Designing a nanobody against a DUF2190 domain-containing protein

The target is a DUF2190 domain-containing protein from the Terrabacteria group, or possibly one domain of it.

Target sequence: MATNIVFEDGDQLRVVCTAPTTPASGDPVLVGQLPGVALTDEDDDGYTTVKFNGVAELAVKGETTTNAAVAAGDILYYDAGVINKDSTNGVRFGYALGAVSSGATTKIRVKIGY

The binder is a nanobody with this starting sequence: QVQLVESGGGLVQAGGSLRLSCAASGYTDGIIGYGWFRQAPGKEREGVAAMLTFNDNTLYADSVKGRFTISRDKGKNTVYLQMDSLKPEDTATYYCAAVVLTSADLSKRHWGQGTQVTVSS

This is the structural model for those sequences.
């Protein structure tokens, strides 16, 4: 067995998020450049349990800097609390597993991370 | 260890402006995000603004969007909160925070001691 493994499973970790400022259960979150979804509200010590992979249903907006449709397989970004296609202003988040019409906000399945 | 020192709080009339500063020192290389939080008497501490150090992307609470701006001096490890169009409900103790990657907790938040902002009507 390797002796340099710190955690056997890194899918879910208790962390402090850099975004949003007060994570709530179900929110998309960031720890620096690590994308995830909050599994719990932020606790009294400022920690949140975050899932860093898998698939979650998230609100996704059909936009880049302007309106643009999302197709299944598109790369999604965390852009100031909004999950969209804006690679210029956002942090890479995951992949769309469903479609969103141009300008719409639709809850779709999202593959978290890559 | 990271130390954070806030300054720039004070008393201001509604509609006025203040600029808060937060100087970071110590182990600043591990900082992955900065934040400003506030706590009014009898209320829970709430996040006001955040900045990712990776690309300086920012996030704001809805109650302050368009009025507050987080920024930093990239060379001085200093983070600012420009507060414009201040309202009495902005009255609170304001805290600077830094999120640091650590081996023990993966990430940890460090707090300043706070600076008081009072907005009179």
């Amino acid at each position: 067995m390797a002796t340099n493994i710190v955690f056997e499973d890194g899918d879910q970790l208790r962390v402090v998020c850099t975004a949003p400022t007060t994570p709530a259960s179900g929110d998309p979150v960031l720890v620096g450049q690590l994308p995830g979804v909050a599994l719990t509200d932020e606790d009294d010590d400022g920690y949140t349990t975050v899932k860093f992979n898998g698939v979650a249903e998230l609100a996704v907006k059909g936009e880049t800097t302007t309106n643009a449709a999302v197709a299944a397989g598109d790369i999604l970004y965390y852009d100031a609390g909004v999950i969209n296609k804006d690679s210029t202003n956002g942090v890479r988040f995951g992949y769309a597993l469903g479609a969103v019409s141009s300008g719409a906000t639709t809850k779709i399945r999202v593959k978290i991370g890559y | 260890q990271v130390q954070l020192v806030e300054s720039g709080g004070g008393l201001v009339q509604a509609g006025g402006s203040l600029r808060l500063s937060c100087a970071a020192s110590g182990y600043t290389d591990g900082i992955i995000g900065y934040g400003w939080f506030r706590q009014a008497p009898g209320k829970e501490r709430e996040g006001v603004a955040a900045m990712l150090t990776f690309n300086d992307n920012t996030l704001y609470a809805d109650s302050v969007k368009g009025r507050f701006t987080i920024s930093r001096d990239k060379g001085k490890n200093t983070v600012y909160l420009q507060m414009d169009s201040l309202k009495p409900e902005d009255t609170a103790t304001y805290y600077c925070a830094a999120v640091v990657l650590t081996s023990a907790d993966l990430s940890k938040r460090h707090w300043g001691q706070g600076t008081q902002v009072t907005v009179s009507s």

The site includes the target's stretch from L13 to T22, which runs from strand into loop, the largely nonpolar segment from L30 to L34, and the surface around E42, Y47, Y78 to G81, and N89 to V91. Numbering is sequential along each chain and follows no antibody scheme.

Structures and effects on binding are a prediction model's presumably reasonable guesses, and none has been measured. Each variant is made from and compared with the reference, the best design so far, which is initially the starting nanobody.

Problem. How does the nanobody respond to F54L and L59Y, both in CDR2?

Solution. Predicted affinity falls. In the reference, F54 lies against target Q33, and L59 against target P20 and A80. The model cannot place the variant reliably, so it is unclear whether the lost ring at 54 or the added ring at 59 is responsible. Neither mutation is kept.

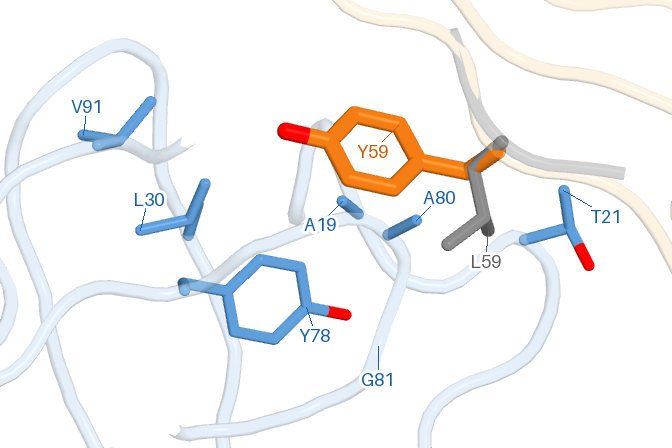
L59Y is shown near target A19, Y78 and A80, with the old side chain gray, the new one orange and target residues blue. These views use one predicted model apiece and draw its polar contacts as dashes; the text goes by what most predictions agree on, which may be fewer bonds.

Problem. What follows from L59R in CDR2 and V99L in CDR3?

Solution. Computed binding goes down sharply, and the reference stands. Arginine brings a long, charged chain to where L59 meets the target's nonpolar P20 and A80, while leucine adds bulk where V99 meets target V16 and T18. The charge is a plausible problem, but there is no dependable structure to confirm it.

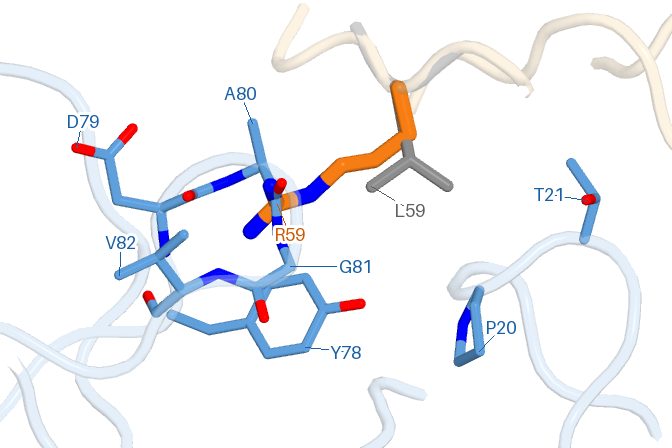
L59R is overlaid on the reference pose beside target P20, Y78, D79 and A80.

Problem. What is the effect of F54I in CDR2 with L106Y in CDR3?

Solution. By the model, this variant is less likely to bind, so it is dropped. L106 normally rests on the target's hydrophobic strand residues L13 and V15, where a tyrosine hydroxyl may be unwelcome. Isoleucine also removes the ring beside target Q33. The new contacts are too uncertain to separate these explanations.

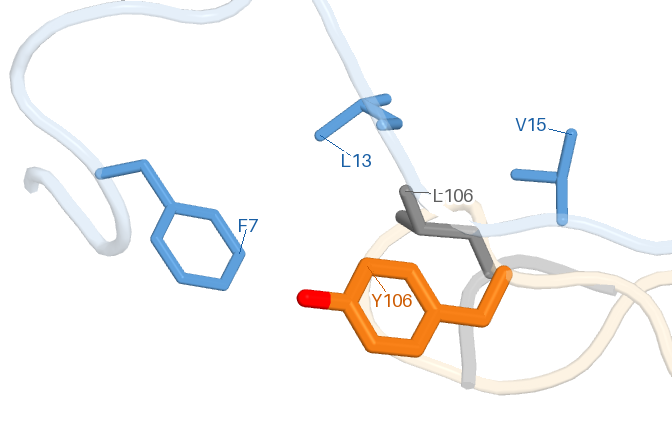
L106Y appears with target F7, L13 and V15.

Problem. Suppose CDR2 takes L59V and CDR3 takes V99Y. What happens?

Solution. Predicted affinity is essentially unchanged. V59 keeps leucine's contacts with target P20 and A80 and adds A19 and Y78. Y99 retains target V16 and T18 and reaches C17. Elsewhere, binder L52 settles against target G32, and binder N55 forms a hydrogen bond to the backbone of target G90. These extra contacts bring no clear gain, so the reference stays.

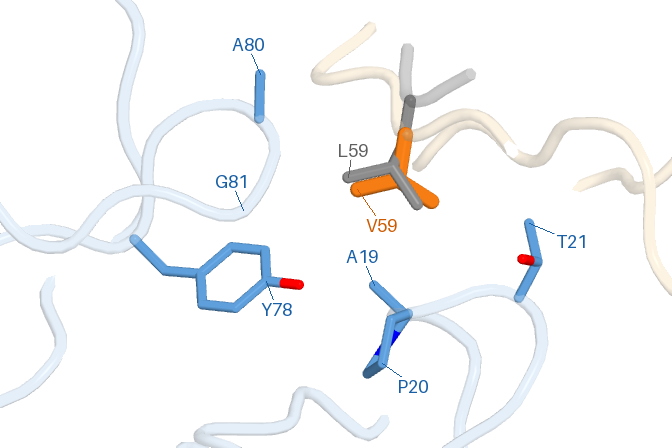
L59V is drawn among target A19, P20, Y78 and A80.

Problem. How do F54W in CDR2 and D105Q in CDR3 fare together?

Solution. Computed binding goes down, and both are discarded. In the reference, F54 touches target Q33 and D105 forms a hydrogen bond with target Y47. Tryptophan may fit less well, or neutral glutamine may be a poorer partner for the tyrosine hydroxyl, though the variant's placement is too doubtful to tell.

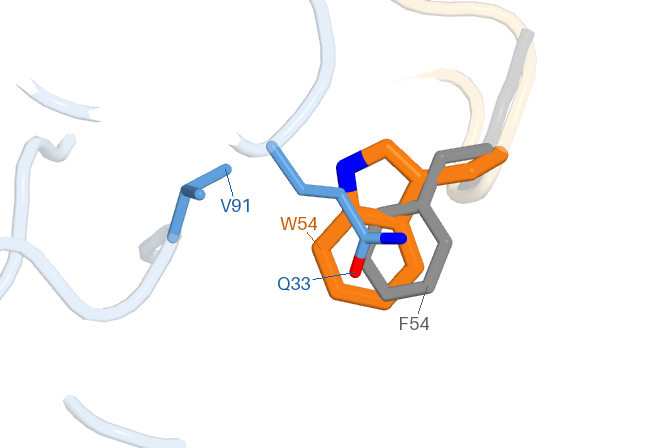
F54W is shown beside target Q33 and V91.

Problem. What do L52P in CDR2 and S107K in CDR3 do?

Solution. They make the nanobody far less likely to bind, by the model, which finds no convincing arrangement. S107 ordinarily sits against target V16 and hydrogen-bonds to its backbone, a close approach that long lysine probably cannot copy. L52 only grazes target T18, L30, G32 and V91, but proline could distort CDR2. The reference is retained.

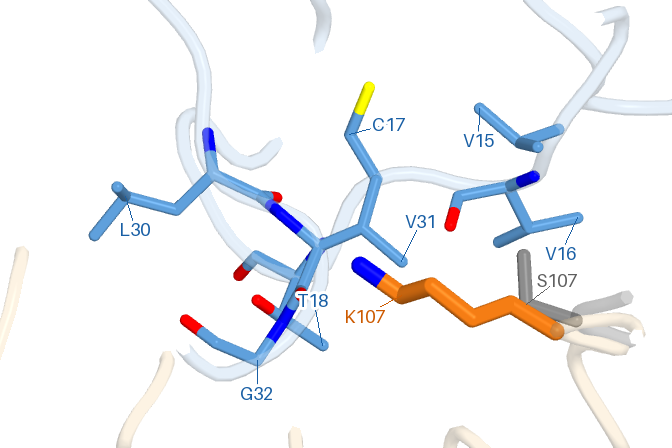
S107K is laid onto the reference pose near target V15, V16 and V31.

Problem. A50Y and N57Y put two tyrosines into CDR2. What is the result?

Solution. Predicted affinity drops, and the pair is set aside. Binder A50 lightly brushes target T18 and T21, and binder N57 hydrogen-bonds to the backbone of target N89. Large rings might overfill the first position or break the bond at the second, but the variant yields no trustworthy complex.

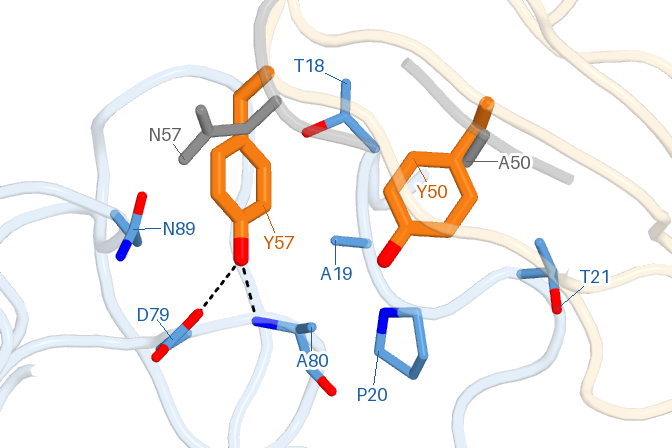
N57Y and A50Y appear with target T18, T21, D79 and N89.

Problem. How does L52S in CDR2 combine with R109L in CDR3?

Solution. There is a large fall in computed binding, so the reference holds. R109 lies against target V16 and forms a salt bridge with target E42, which leucine cannot make. Serine also takes nonpolar surface away from binder position 52. With the new geometry unresolved, either loss could be the cause.

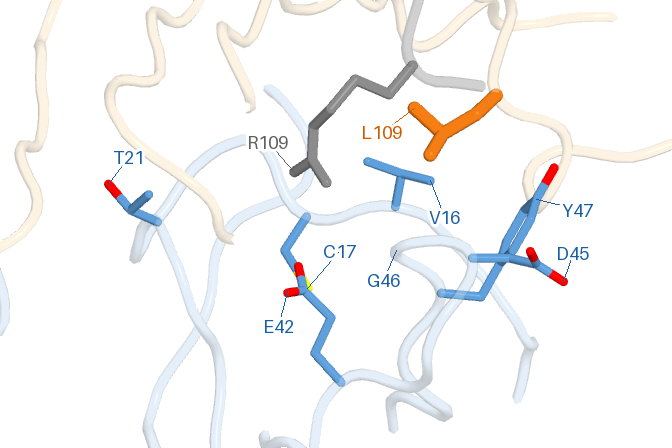
R109L is shown with target V16, C17 and E42.

Problem. What comes of N55L in CDR2 and S107Y in CDR3?

Solution. Predicted affinity falls steeply, and neither is carried forward. N55 makes only glancing contact with target V91, whereas S107 bonds to the backbone of target V16. Tyrosine, like lysine, may be too big for serine's place, although the model offers no reliable view of it.

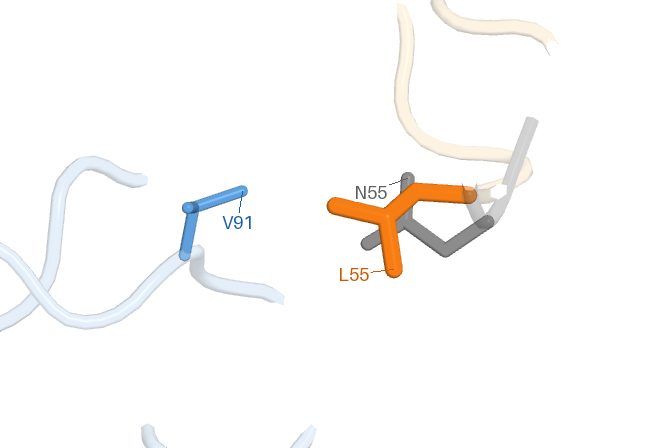
N55L is superimposed on the reference pose next to target V91.

Problem. What if F54N in CDR2 accompanies L106Y in CDR3?

Solution. The model rates the variant less likely to bind and cannot settle its position, so the reference remains. As before, the ring beside target Q33 disappears while a hydroxyl is added at the position facing target L13 and V15. Because the same positions change together, their effects remain entangled.

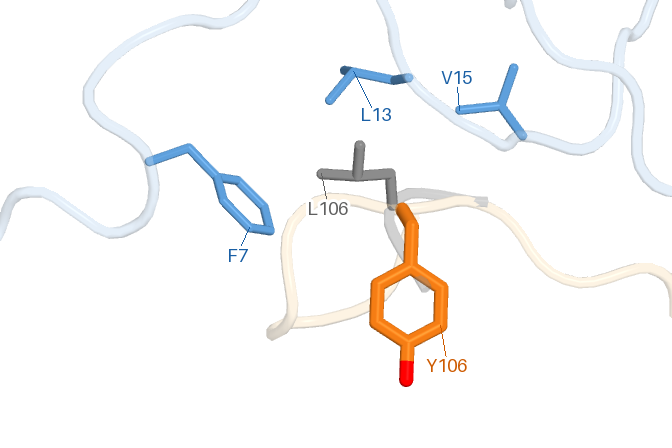
L106Y is drawn beside target F7, L13 and V15.

Problem. How does the nanobody fare with N55I in CDR2 and R109P in CDR3?

Solution. Computed binding goes down a long way, and the variant is discarded. Proline cannot replace the salt bridge from R109 to target E42 and may kink CDR3. Isoleucine removes the polar amide of N55, near target V91. No credible complex emerges to show which matters more.

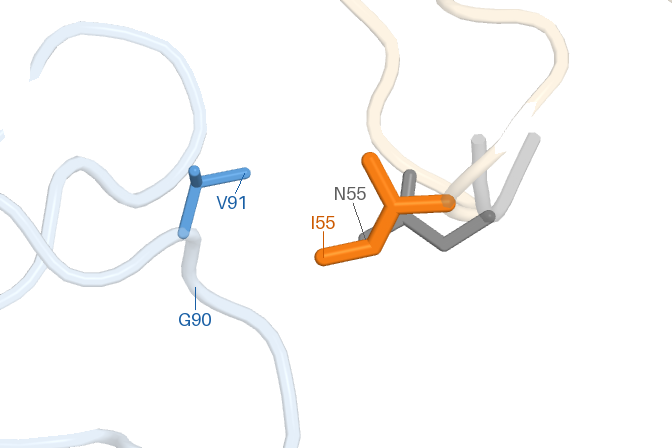
N55I is laid onto the reference pose beside target G90 and V91.

Problem. What is the effect of A50V in CDR2 with L106F in CDR3?

Solution. Predicted affinity rises, and this variant becomes the reference. Where A50 only skims target T18 and T21, V50 sits against target A19 and T21. F106 keeps leucine's contacts with target L13 and V15 and extends to V31 and L34. Both mutations add nonpolar bulk that seems to fill available space, and either or both could supply the gain.

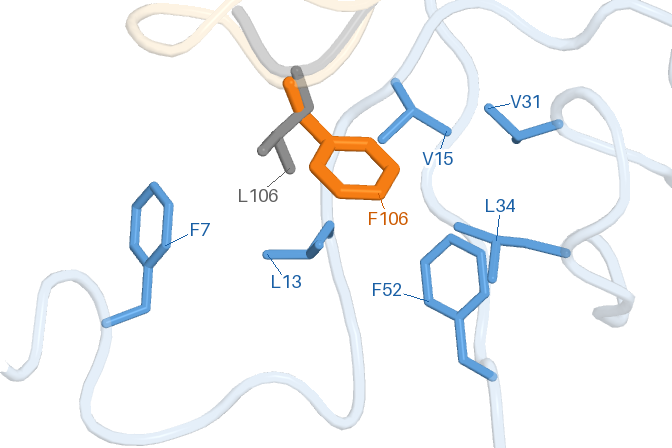
L106F is shown among target L13, V15, V31 and L34.

Problem. With V50 and F106 in place, what do the CDR2 mutations L52V and L59S do?

Solution. Computed binding goes up greatly, and both join the reference. Binder position 52 trades its contact with target T18 for one with G32. S59 gives up leucine's packing against target P20, Y78 and A80 and scarcely meets the surface. Meanwhile, binder V50 gains target T18 and P20, and binder N55 gains a hydrogen bond to the backbone of target N89. The trimmed side chains may let their neighbours seat better, though their separate contributions are unknown.

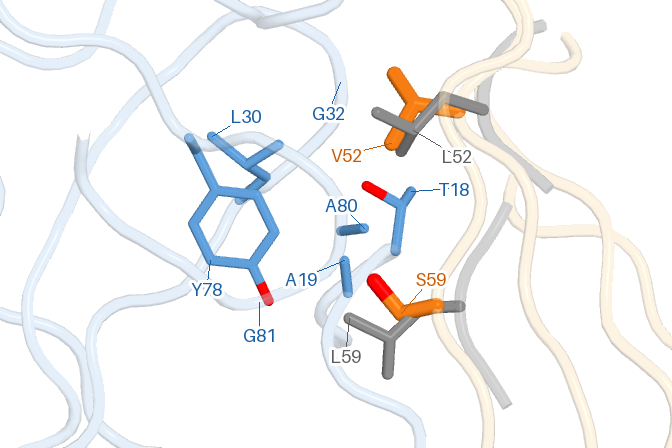
L59S and L52V appear with target T18, G32, Y78 and A80.

Problem. What happens with N55H in CDR2 and R109F in CDR3?

Solution. By the model, the variant is much less likely to bind, so the reference is unchanged. N55 bonds to the backbones of target N89 and G90, but H55 reaches only G90. F109 touches target V16 and G46, yet lacks arginine's salt bridge to target E42 and its bond to the C17 backbone. Binder N57 also swaps its bond to target D79 for one to the Y78 backbone, and binder V52 picks up target T18 and L30. The added packing apparently cannot make up for the lost polar links.

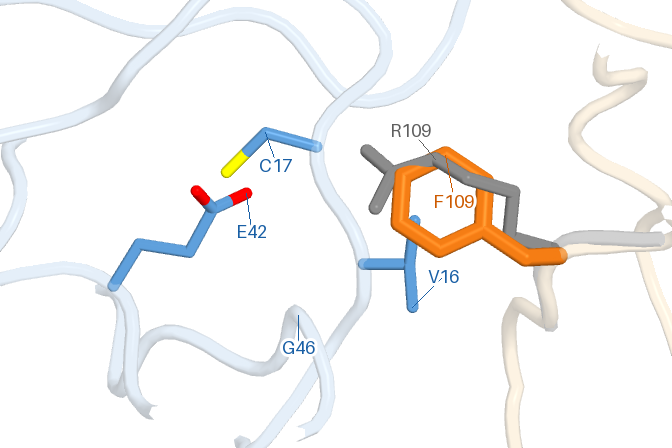
R109F is drawn with target V16, C17, E42 and G46.

Problem. What do F54N and S59I, both in CDR2, bring about?

Solution. Predicted affinity falls sharply, and neither is adopted. N54 still lies against target Q33, as phenylalanine does. I59 presses on target A19, P20, Y78 and A80, where serine hardly makes contact, and binder N57 loses its hydrogen bond to target D79. Bulk at 59 may disturb that bond, though the missing ring at 54 could also contribute.

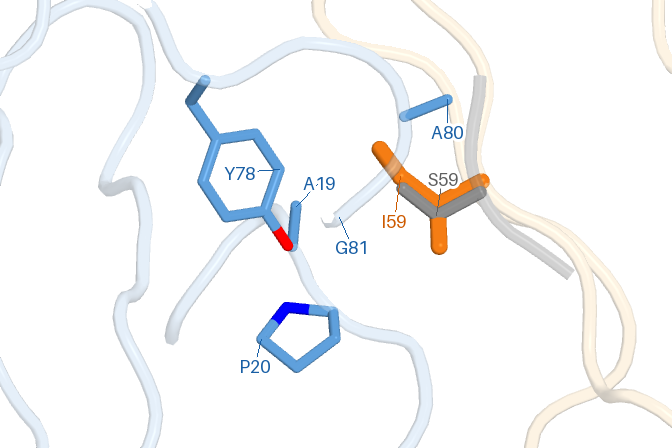
S59I is shown among target A19, P20, Y78 and A80.

Problem. How does F54E in CDR2 combine with S107T in CDR3?

Solution. Computed binding goes down, leaving the reference in place. E54 keeps the contact with target Q33 but replaces a ring with a charge. T107 preserves serine's bond to the backbone of target V16 while losing the packing against that residue, and binder F106 no longer reaches target V31. Threonine's extra methyl may nudge CDR3, but its effect cannot be separated from the glutamate's.

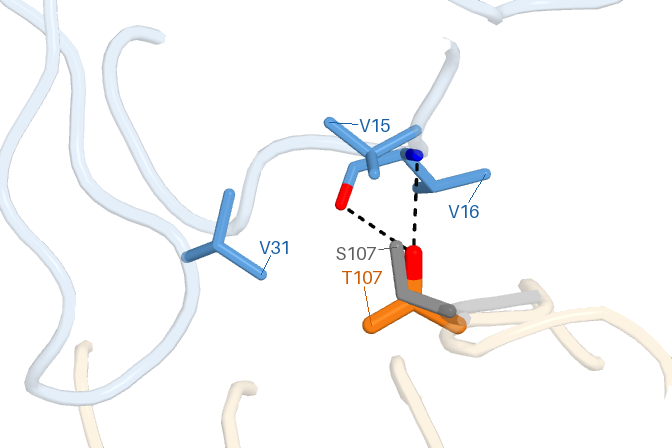
S107T appears beside target V15, V16 and V31.

Problem. What results from S59L in CDR2 and F106Y in CDR3?

Solution. The model finds this variant far less likely to bind, and it is set aside. L59 restores packing against target P20, Y78 and A80 in place of serine's faint contacts. Y106 holds target L13 and V15 but loses phenylalanine's reach to V31 and L34. The hydroxyl probably suits this hydrophobic patch poorly, and renewed bulk at 59 may add to the cost.

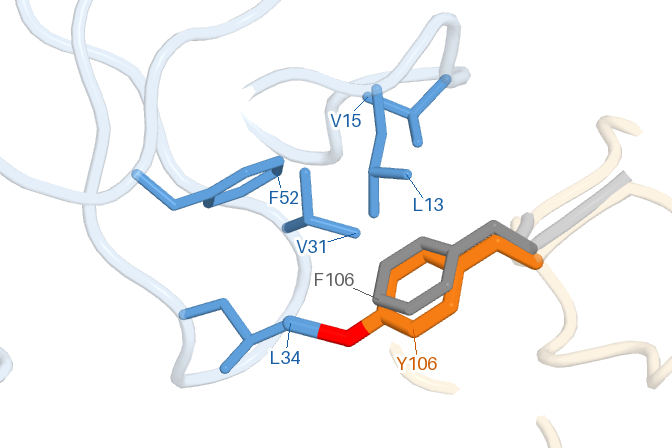
F106Y is drawn among target L13, V15, V31 and L34.

The best design overall carries A50V, L52V, L59S and L106F. Its predicted affinity is far above that of the starting nanobody, and the model is moderately confident of its interface.

Final sequence: QVQLVESGGGLVQAGGSLRLSCAASGYTDGIIGYGWFRQAPGKEREGVAVMVTFNDNTSYADSVKGRFTISRDKGKNTVYLQMDSLKPEDTATYYCAAVVLTSADFSKRHWGQGTQVTVSS

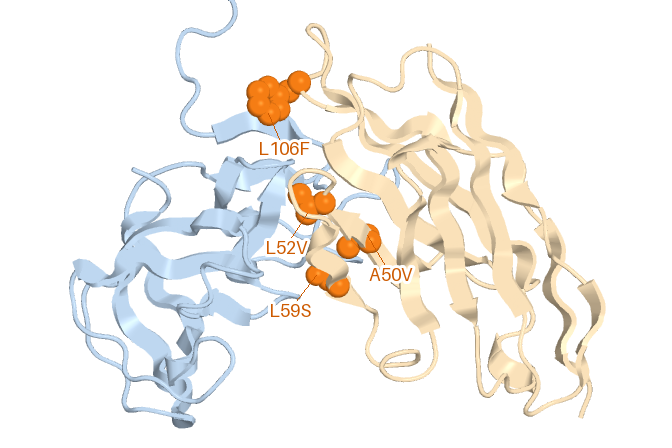
The whole final complex is shown with the target pale blue, the binder pale orange and side chains that differ from the start as orange spheres.

Every mutation here is tried in a pair, so preferences at single positions are inferences. In CDR3, the predictions favor phenylalanine at 106 on the target's hydrophobic L13, V15, V31 and L34, a small serine at 107 bonded to the target V16 backbone, and arginine at 109 paired with target E42. Binder V99 and, in CDR1, I32 add nonpolar packing around target T18.

In CDR2, they favor compact valines at 50 and 52, facing target T18 to T21 and G32, and phenylalanine at 54 against target Q33. Asparagines at 55 and 57 hydrogen-bond to the target's loops at D79, A80, N89 and G90, and a small serine at 59 seems to leave them room.

The predictions argue against tyrosine at binder position 106, anything larger than serine at 107, bulk at 59, loss of the charge at 109, replacement of F54 or the two asparagines, and proline at 52 or 109. Extra contacts at one position do not by themselves raise computed binding, especially when polar links nearby are lost.